Notes on a nanobody against a DUF11 domain-containing protein

The target is a DUF11 domain-containing protein from Gammaproteobacteria, and the sequence shown may be one domain of it. The binder is a nanobody, a single antibody domain that usually meets its target through three loops, CDR1, CDR2 and CDR3. Every structure and outcome below is computed by a structure prediction model; none has been tested at the bench.

Target sequence: MIKKLTLALSLALMSTFVSAEVTLTNSMFEVVTITAADGSTTDQWQKPDKLVPGERVGYQVEVNNQGTEPAADIVIANPIPEHTEYVQDSAKGLGTQIEFSVDNGKTFALPAQLFVEQNGERVQAQAADYTQVRWKLNQPLAAGTSLTVQYIVKIK

Starting nanobody: QVQLQESGGGLVQAGGSLKLSCTASGLVSSIDDMGWFRQIARKKREFVASIIIGSDVTNYLDSVKGRFIISRDDAKNTLYLQMNSLKPEDTAVYYCAAAVSSRGGDPDSAPIYWGQGTQVTVSS

Predicted complex (target, then binder):
């Protein structure tokens, strides 16, 4: 039996039935670029230290199906925090469709389908225009399975 | 634009081990994460394990957690799945998958590329 779930965070008694089977855990990291001697670069995710403008913050969101049935229609949505800018192409999650909002979550679409007004013209939105990110799982989350998605923002 | 080639499947007795490999070629710089799925006869393809490139975050199906270990060799663009303590219910065709960037512009919705699969058979 597949359950349809809107994602909810809770350990509270009043929401135990909805959140008791599916849980969300958010983790925050500092993301630092490491350059090797040959000029190649990698990103290192580490415990946050003092964060200043120009530094990058990574978010990892774990959804866990603690139930005995597959969970259908799982959607994970997180804000692009105020005073940060989404880092282009940083949202990741195998087995999901990744969409964004430019209107504080009123609507979501794929990057190619998002537009804003600029100088009286409708132009394709850029990463700086994004206000939220959303992952829609492409298939039910199997019982006892976790999925972690991530994205990176830069502090303004 | 990404090609995936699996290897390492085979026949093994229950309790045994196998190591699957998946080598990526083509436009590999666009790969965001990689993973393994499996298809048990007459069932839908199910997620097994994944790894996000860069952060090395891993995800596992609960029934394989502690028995299967996903890893990646970035220099070889090769994904591995070490499968230990195999059970007959692990019998399936195992598929390598790679998700590519879903950037602004005109991409297809976050395409997933698949390998052709490698059979794992666990006898009781």
């Amino acid at each position: 039996m597949i359950k349809k779930l809107t994602l909810a965070l809770s350990l509270a008694l009043m929401s135990t039935f909805v959140s008791a089977e599916v849980t969300l855990t958010n983790s925050m990291f500092e993301v630092v670029t490491i350059t090797a001697a040959d000029g190649s670069t990698t990103d290192q995710w580490q415990k946050p230290d003092k964060l200043v403008p120009g530094e990058r913050v990574g978010y990892q969101v774990e959804v866990n199906n603690q139930g005995t049935e597959p969970a259908a229609d799982i959607v994970i949505a997180n804000p692009i925090p105020e005073h940060t800018e989404y880092v282009q192409d940083s949202a990741k999650g195998l087995g999901t469709q990744i969409e964004f909002s430019v209107d504080n979550g009123k609507t979501f679409a794929l990057p190619a389908q998002l537009f804003v007004e600029q100088n009286g013209e409708r132009v394709q939105a850029q990463a700086a225009d994004y206000t939220q990110v959303r992952w829609k799982l492409n298939q039910p989350l199997a019982a006892g399975t976790s999925l972690t998605v991530q994205y990176i923002v830069k502090i303004k | 634009q990404v090609q995936l080639q699996e290897s390492g499947g085979g026949l093994v007795q229950a309790g045994g081990s196998l190591k699957l490999s998946c080598t990526a070629s083509g436009l590999v710089s666009s790969i965001d994460d990689m993973g393994w799925f499996r298809q048990i006869a007459r069932k839908k393809r199910e997620f097994v394990a994944s790894i996000i490139i860069g952060s090395d975050v891993t995800n596992y199906l609960d029934s394989v957690k502690g028995r299967f270990i996903i890893s990646r060799d970035d220099a070889k663009n090769t994904l591995y799945l070490q499968m230990n303590s195999l059970k007959p219910e692990d019998t399936a065709v195992y598929y390598c998958a790679a998700a590519v960037s879903s950037r602004g512009g005109d991409p297809d919705s976050a395409p997933i590329y698949w390998g052709q699969g490698t059979q794992v058979t666990v006898s009781s």

Residues are numbered sequentially along each chain, not by an antibody scheme. The target site combines strands and loops. Its strand residues include D43, W45, Q60, E62, T96, Q97, Q150 and the run from G144 to T148; its loop residues include K92, L94, G95, L110, A112 and N138. It therefore offers greasy patches, polar groups and charges of both signs. For the starting nanobody, the model settles on no reliable pose, so at first we cannot say what any binder residue touches. Each trial changes one residue of the working design, meaning the best design so far.

The first trial is I53D, in CDR2. It replaces a large greasy side chain with a small, negatively charged one. Versus the working design, I53D is predicted to bind worse, so I53 stays. The variant has no reliable pose either. A likely reason is that a buried or greasy setting would tolerate the charge poorly, but no contacts are available to confirm it.

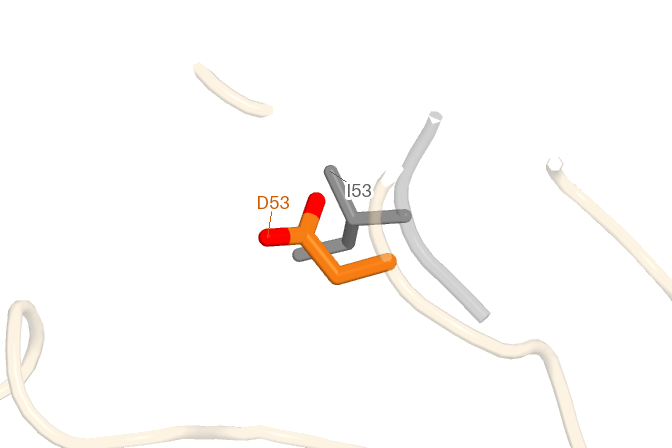
Close-up of I53D, with the old side chain in gray and the new one in orange; no target residue is close enough to be drawn. The close-ups each come from a single predicted structure, whose polar contacts are dashed; some don't hold up in repeat predictions, and the text doesn't count them.

The second trial is D33L, in CDR1, trading an acid for a greasy side chain. Of the two, the better predicted binder is the working design, and D33 stays. With no dependable pose before or after, the contacts do not explain the loss.

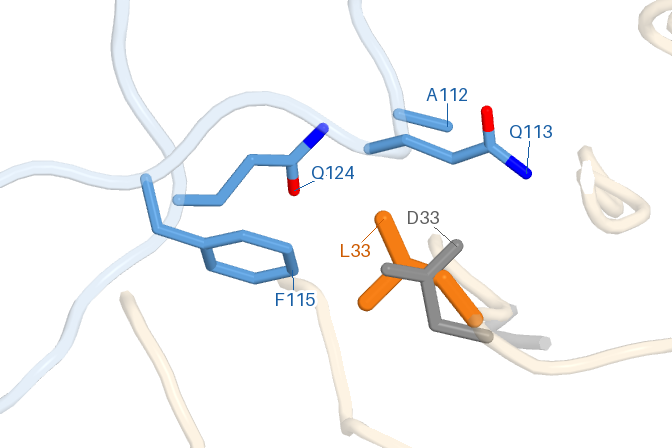
Close-up of D33L, with the old binder laid onto the new pose, near target residues A112, Q113, F115 and Q124.

The third trial is D33M, at the same position, with a longer and more flexible greasy side chain. Relative to the working design, predicted binding deteriorates, and D33 stays again. Leucine and methionine both remove the charge and add greasy bulk, so either change could be at fault. The pose remains too uncertain to choose.

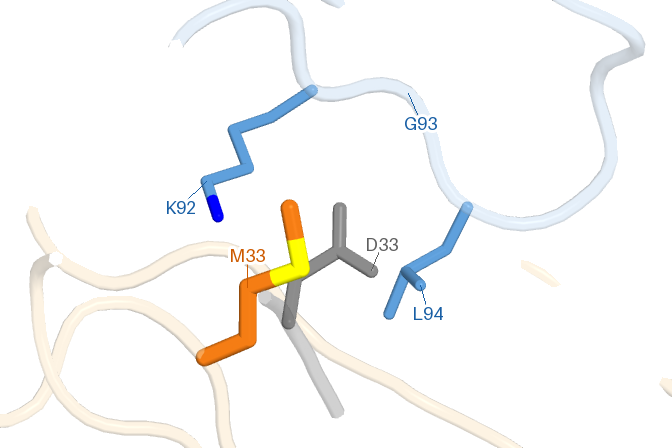
Close-up of D33M near target residues K92, G93 and L94.

The fourth trial is G35S, also in CDR1, adding a small polar side chain where glycine has none. The outcome is a predicted loss of binding, so G35 is kept. Perhaps there is little room for even a small addition, though no reliable contacts show this.

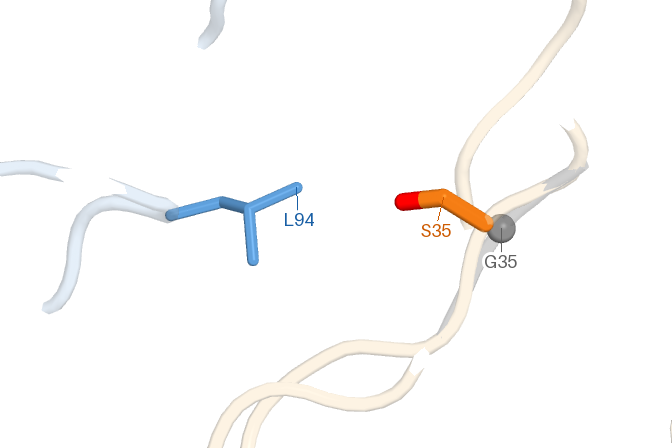
Close-up of G35S, with the old binder laid onto the new pose, near target residue L94.

The fifth trial is V57T, in CDR2. Threonine is close to valine in size but carries a hydroxyl group. Versus the working design, V57T is predicted to bind worse, and V57 stays. Since size hardly changes, the added polarity is the likelier cause, although the pose is again unsettled.

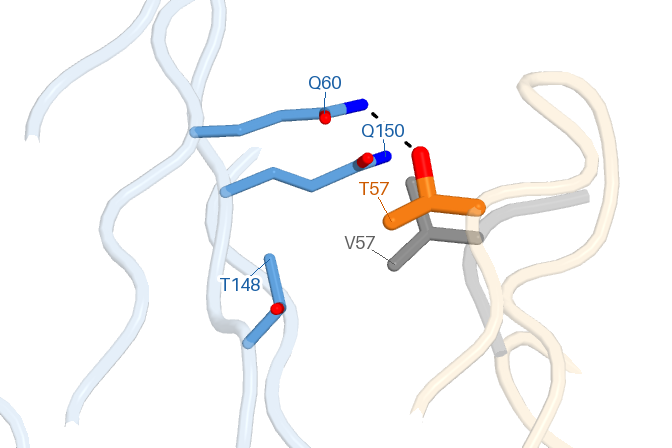
Close-up of V57T near target residues Q60, T148 and Q150.

The sixth trial is G104V, in CDR3, putting a compact greasy side chain on a bare glycine. Of the two, neither is the better predicted binder: they come out about the same. The working design keeps G104, and without a reliable pose there is little more to read from the result.

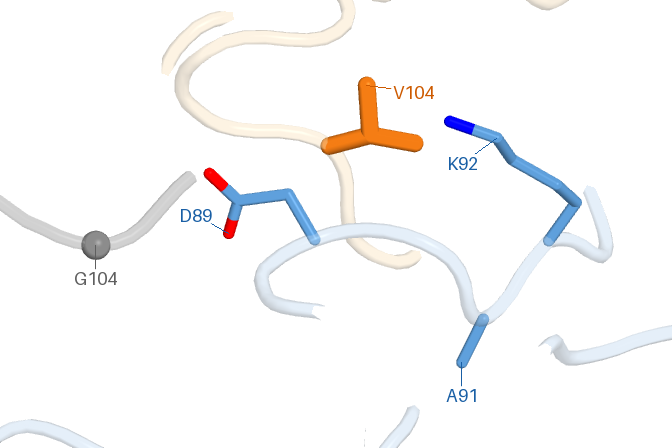
Close-up of G104V, with the old binder laid onto the new pose, near target residues D89, A91 and K92.

The seventh trial is G104K, placing a long, positively charged side chain at that same glycine. Relative to the working design, predicted binding improves, and K104 is carried forward. K104 itself makes no steady contact with the target, so the contacts do not explain the gain. As valine brings none, the charge or length of lysine may matter, but that is only an inference.

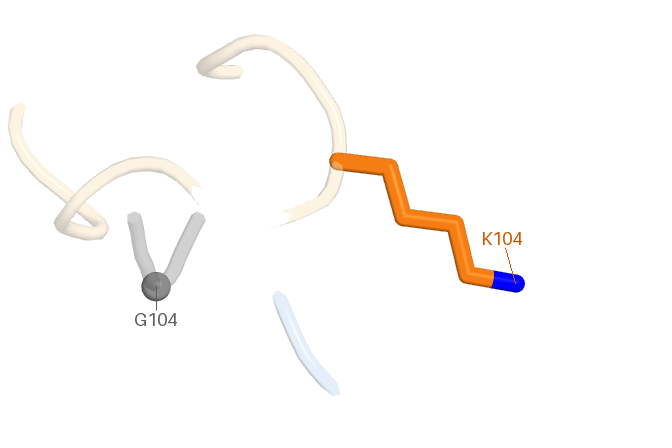
Close-up of G104K, with the old binder laid onto the new pose; no target residue is close enough to be drawn.

The working design now has a pose we can read. The eighth trial is V57Y, in CDR2, where V57 rests against the target's T148. The outcome is a large predicted loss of binding, so V57 stays. The variant has no reliable pose. Tyrosine is much bulkier than valine, and probably does not fit the space V57 fills.

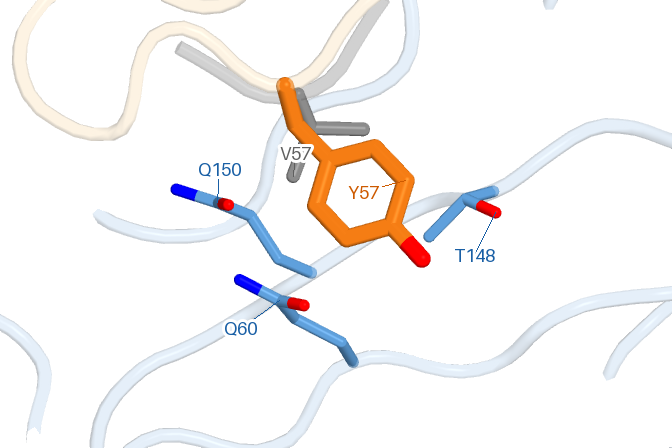
Close-up of V57Y, with the variant laid onto the earlier design's pose, near target residues Q60, T148 and Q150.

The ninth trial is D32Y, in CDR1. In the working design D32 lies against the target's K92 and forms a salt bridge with it. Versus the working design, D32Y is predicted to bind worse, and D32 stays. The variant's pose is unreliable. Tyrosine has no negative charge to pair with the lysine, which plausibly accounts for the loss.

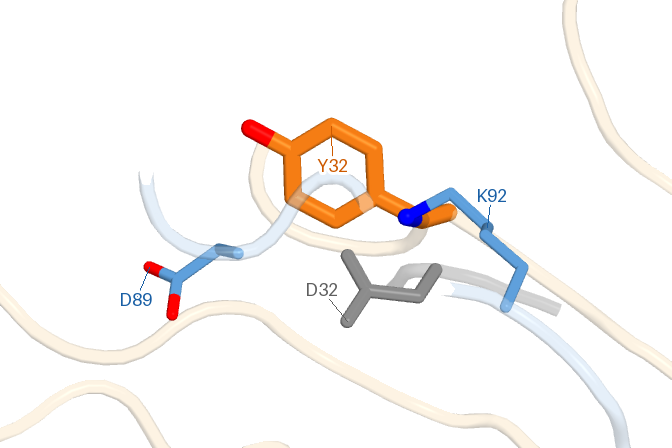
Close-up of D32Y near target residues D89 and K92.

The tenth trial is N59R, in CDR2. N59 packs against the target's L147, and its side chain hydrogen-bonds to the backbone of T148. Of the two, the better predicted binder is the working design, by a wide margin, so N59 stays. No reliable pose remains for the variant. Arginine is longer and charged, and probably cannot take the place of the compact asparagine.

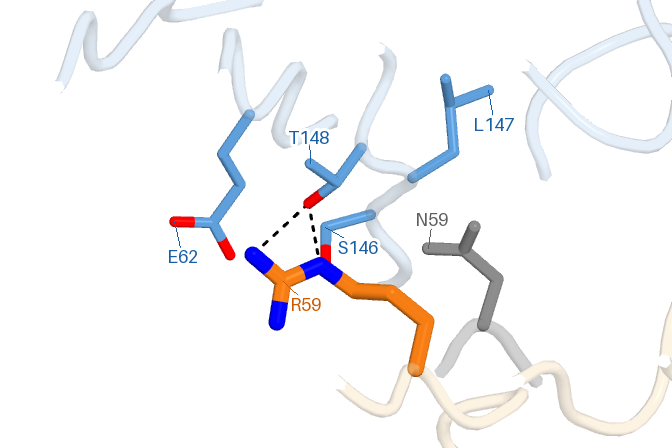
Close-up of N59R near target residues E62, S146, L147 and T148.

The eleventh trial is D33E, in CDR1. The side chain of D33 hydrogen-bonds to the backbone of the target's L94. Relative to the working design, predicted binding improves, and E33 is carried forward. E33 hydrogen-bonds to the backbone of both G93 and L94 and packs against them. Meanwhile the binder's D108 loses its hydrogen bond to the target's Y86 and moves out of its contact with D89, an acid like itself. The likely benefit is reach: glutamate keeps the charge on a longer side chain.

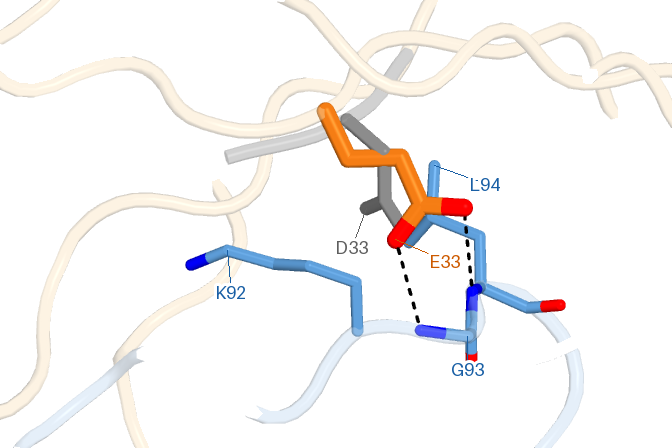
Close-up of D33E near target residues K92, G93 and L94.

The twelfth trial is S101G, in CDR3, where S101 only grazes the target's D89. The outcome is no real change in predicted binding, and S101 stays. G101 makes similarly slight contact with D89 and K92. A side chain that contributes little is probably little missed.

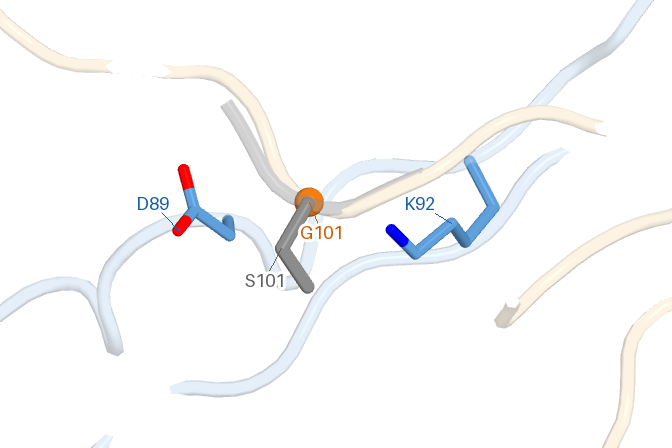
Close-up of S101G near target residues D89 and K92.

The thirteenth trial is S102Y, also in CDR3. S102 hydrogen-bonds to the target's D89 through both its backbone and its side chain. Versus the working design, S102Y is predicted to bind worse, and S102 stays. Y102 packs on the target's P111 instead, while the binder's F47 loses L94 and D62 loses A142. The new greasy contact probably does not repay the lost hydrogen bonds and packing.

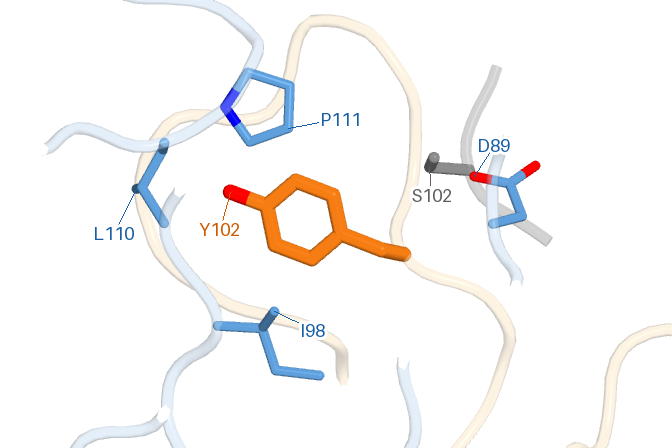
Close-up of S102Y near target residues D89, I98, L110 and P111.

The fourteenth trial is S50R, in CDR2, where the small S50 packs against the target's L94. Of the two, the working design is the better predicted binder by far, and S50 stays. The variant has no reliable pose. A long, charged arginine is likely a poor neighbor for a greasy leucine.

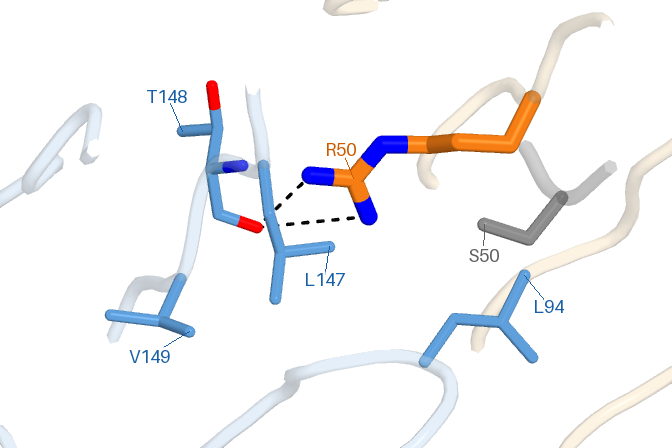
Close-up of S50R near target residues L94, L147, T148 and V149.

The fifteenth trial is E33A, returning to CDR1. It removes the side chain that hydrogen-bonds to the backbone of G93 and L94 and packs on both. Relative to the working design, predicted binding improves by a large step, and A33 is carried forward. A33 packs on L94, and the whole pose shifts. F47 trades L94 for T145, and its backbone hydrogen bond to Q139 goes. I53 gains a backbone hydrogen bond to K92, N59 gains one to S146, and D32 loses its salt bridge with K92. Perhaps a small, uncharged residue lets the binder settle differently; the bulkier leucine and methionine did not help, though they were tried before K104 was present.

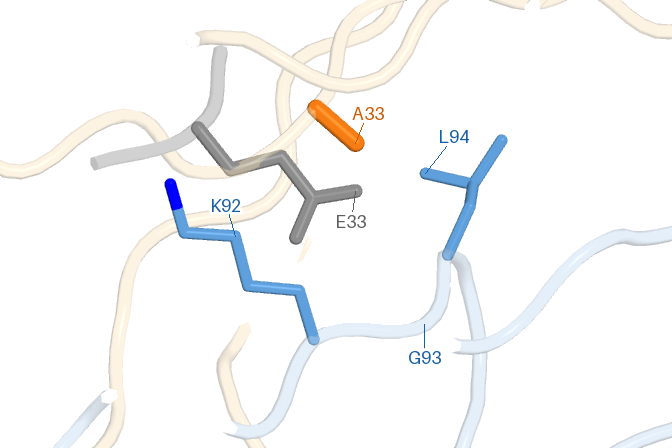
Close-up of E33A near target residues K92, G93 and L94.

The trials end here, and the overall best is the design carrying A33 and K104, predicted to bind far better than the start.

Final nanobody: QVQLQESGGGLVQAGGSLKLSCTASGLVSSIDAMGWFRQIARKKREFVASIIIGSDVTNYLDSVKGRFIISRDDAKNTLYLQMNSLKPEDTAVYYCAAAVSSRKGDPDSAPIYWGQGTQVTVSS

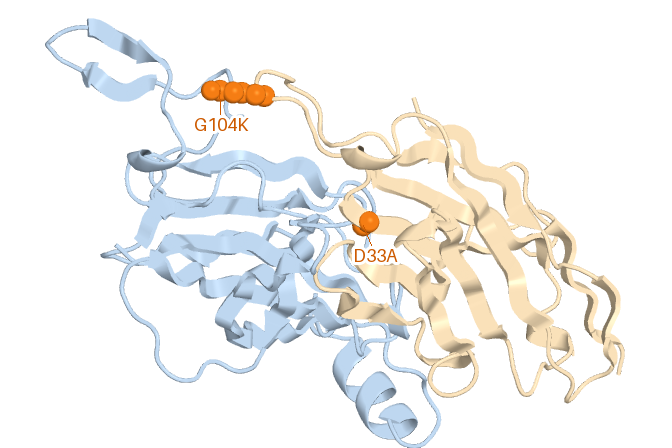
The whole final complex, with the target in pale blue, the binder in pale orange, and the side chains that differ from the start as orange spheres.

What does this target want from a binder? The predictions favor a CDR2 that lies closely along the strand from G144 to T148. N59 is central: a compact, polar side chain that hydrogen-bonds to S146 and T148, where arginine fares far worse. V57, against Q60 and T148, should stay greasy and modest in size, since both threonine and tyrosine lose. S55 packs on W45 and hydrogen-bonds to Q150, I52 packs on K92 and Q150, and D62 pairs backbone to backbone with G144; these three were never varied, so their value is inferred from contacts alone. I53 is best not made acidic.

Around L94, the predictions favor small or greasy neighbors: A33 and F37 pack there in the final pose, and a long charged residue at position 50 is best avoided. At position 33, alanine does best, but the other residues were tried in different backgrounds, so the ranking is not strict. Near K92, an acid at position 32 is favored over tyrosine, even though the final pose keeps only packing there. In CDR3, serine at 102 is preferred to tyrosine, and lysine at 104 helps for reasons the contacts leave open.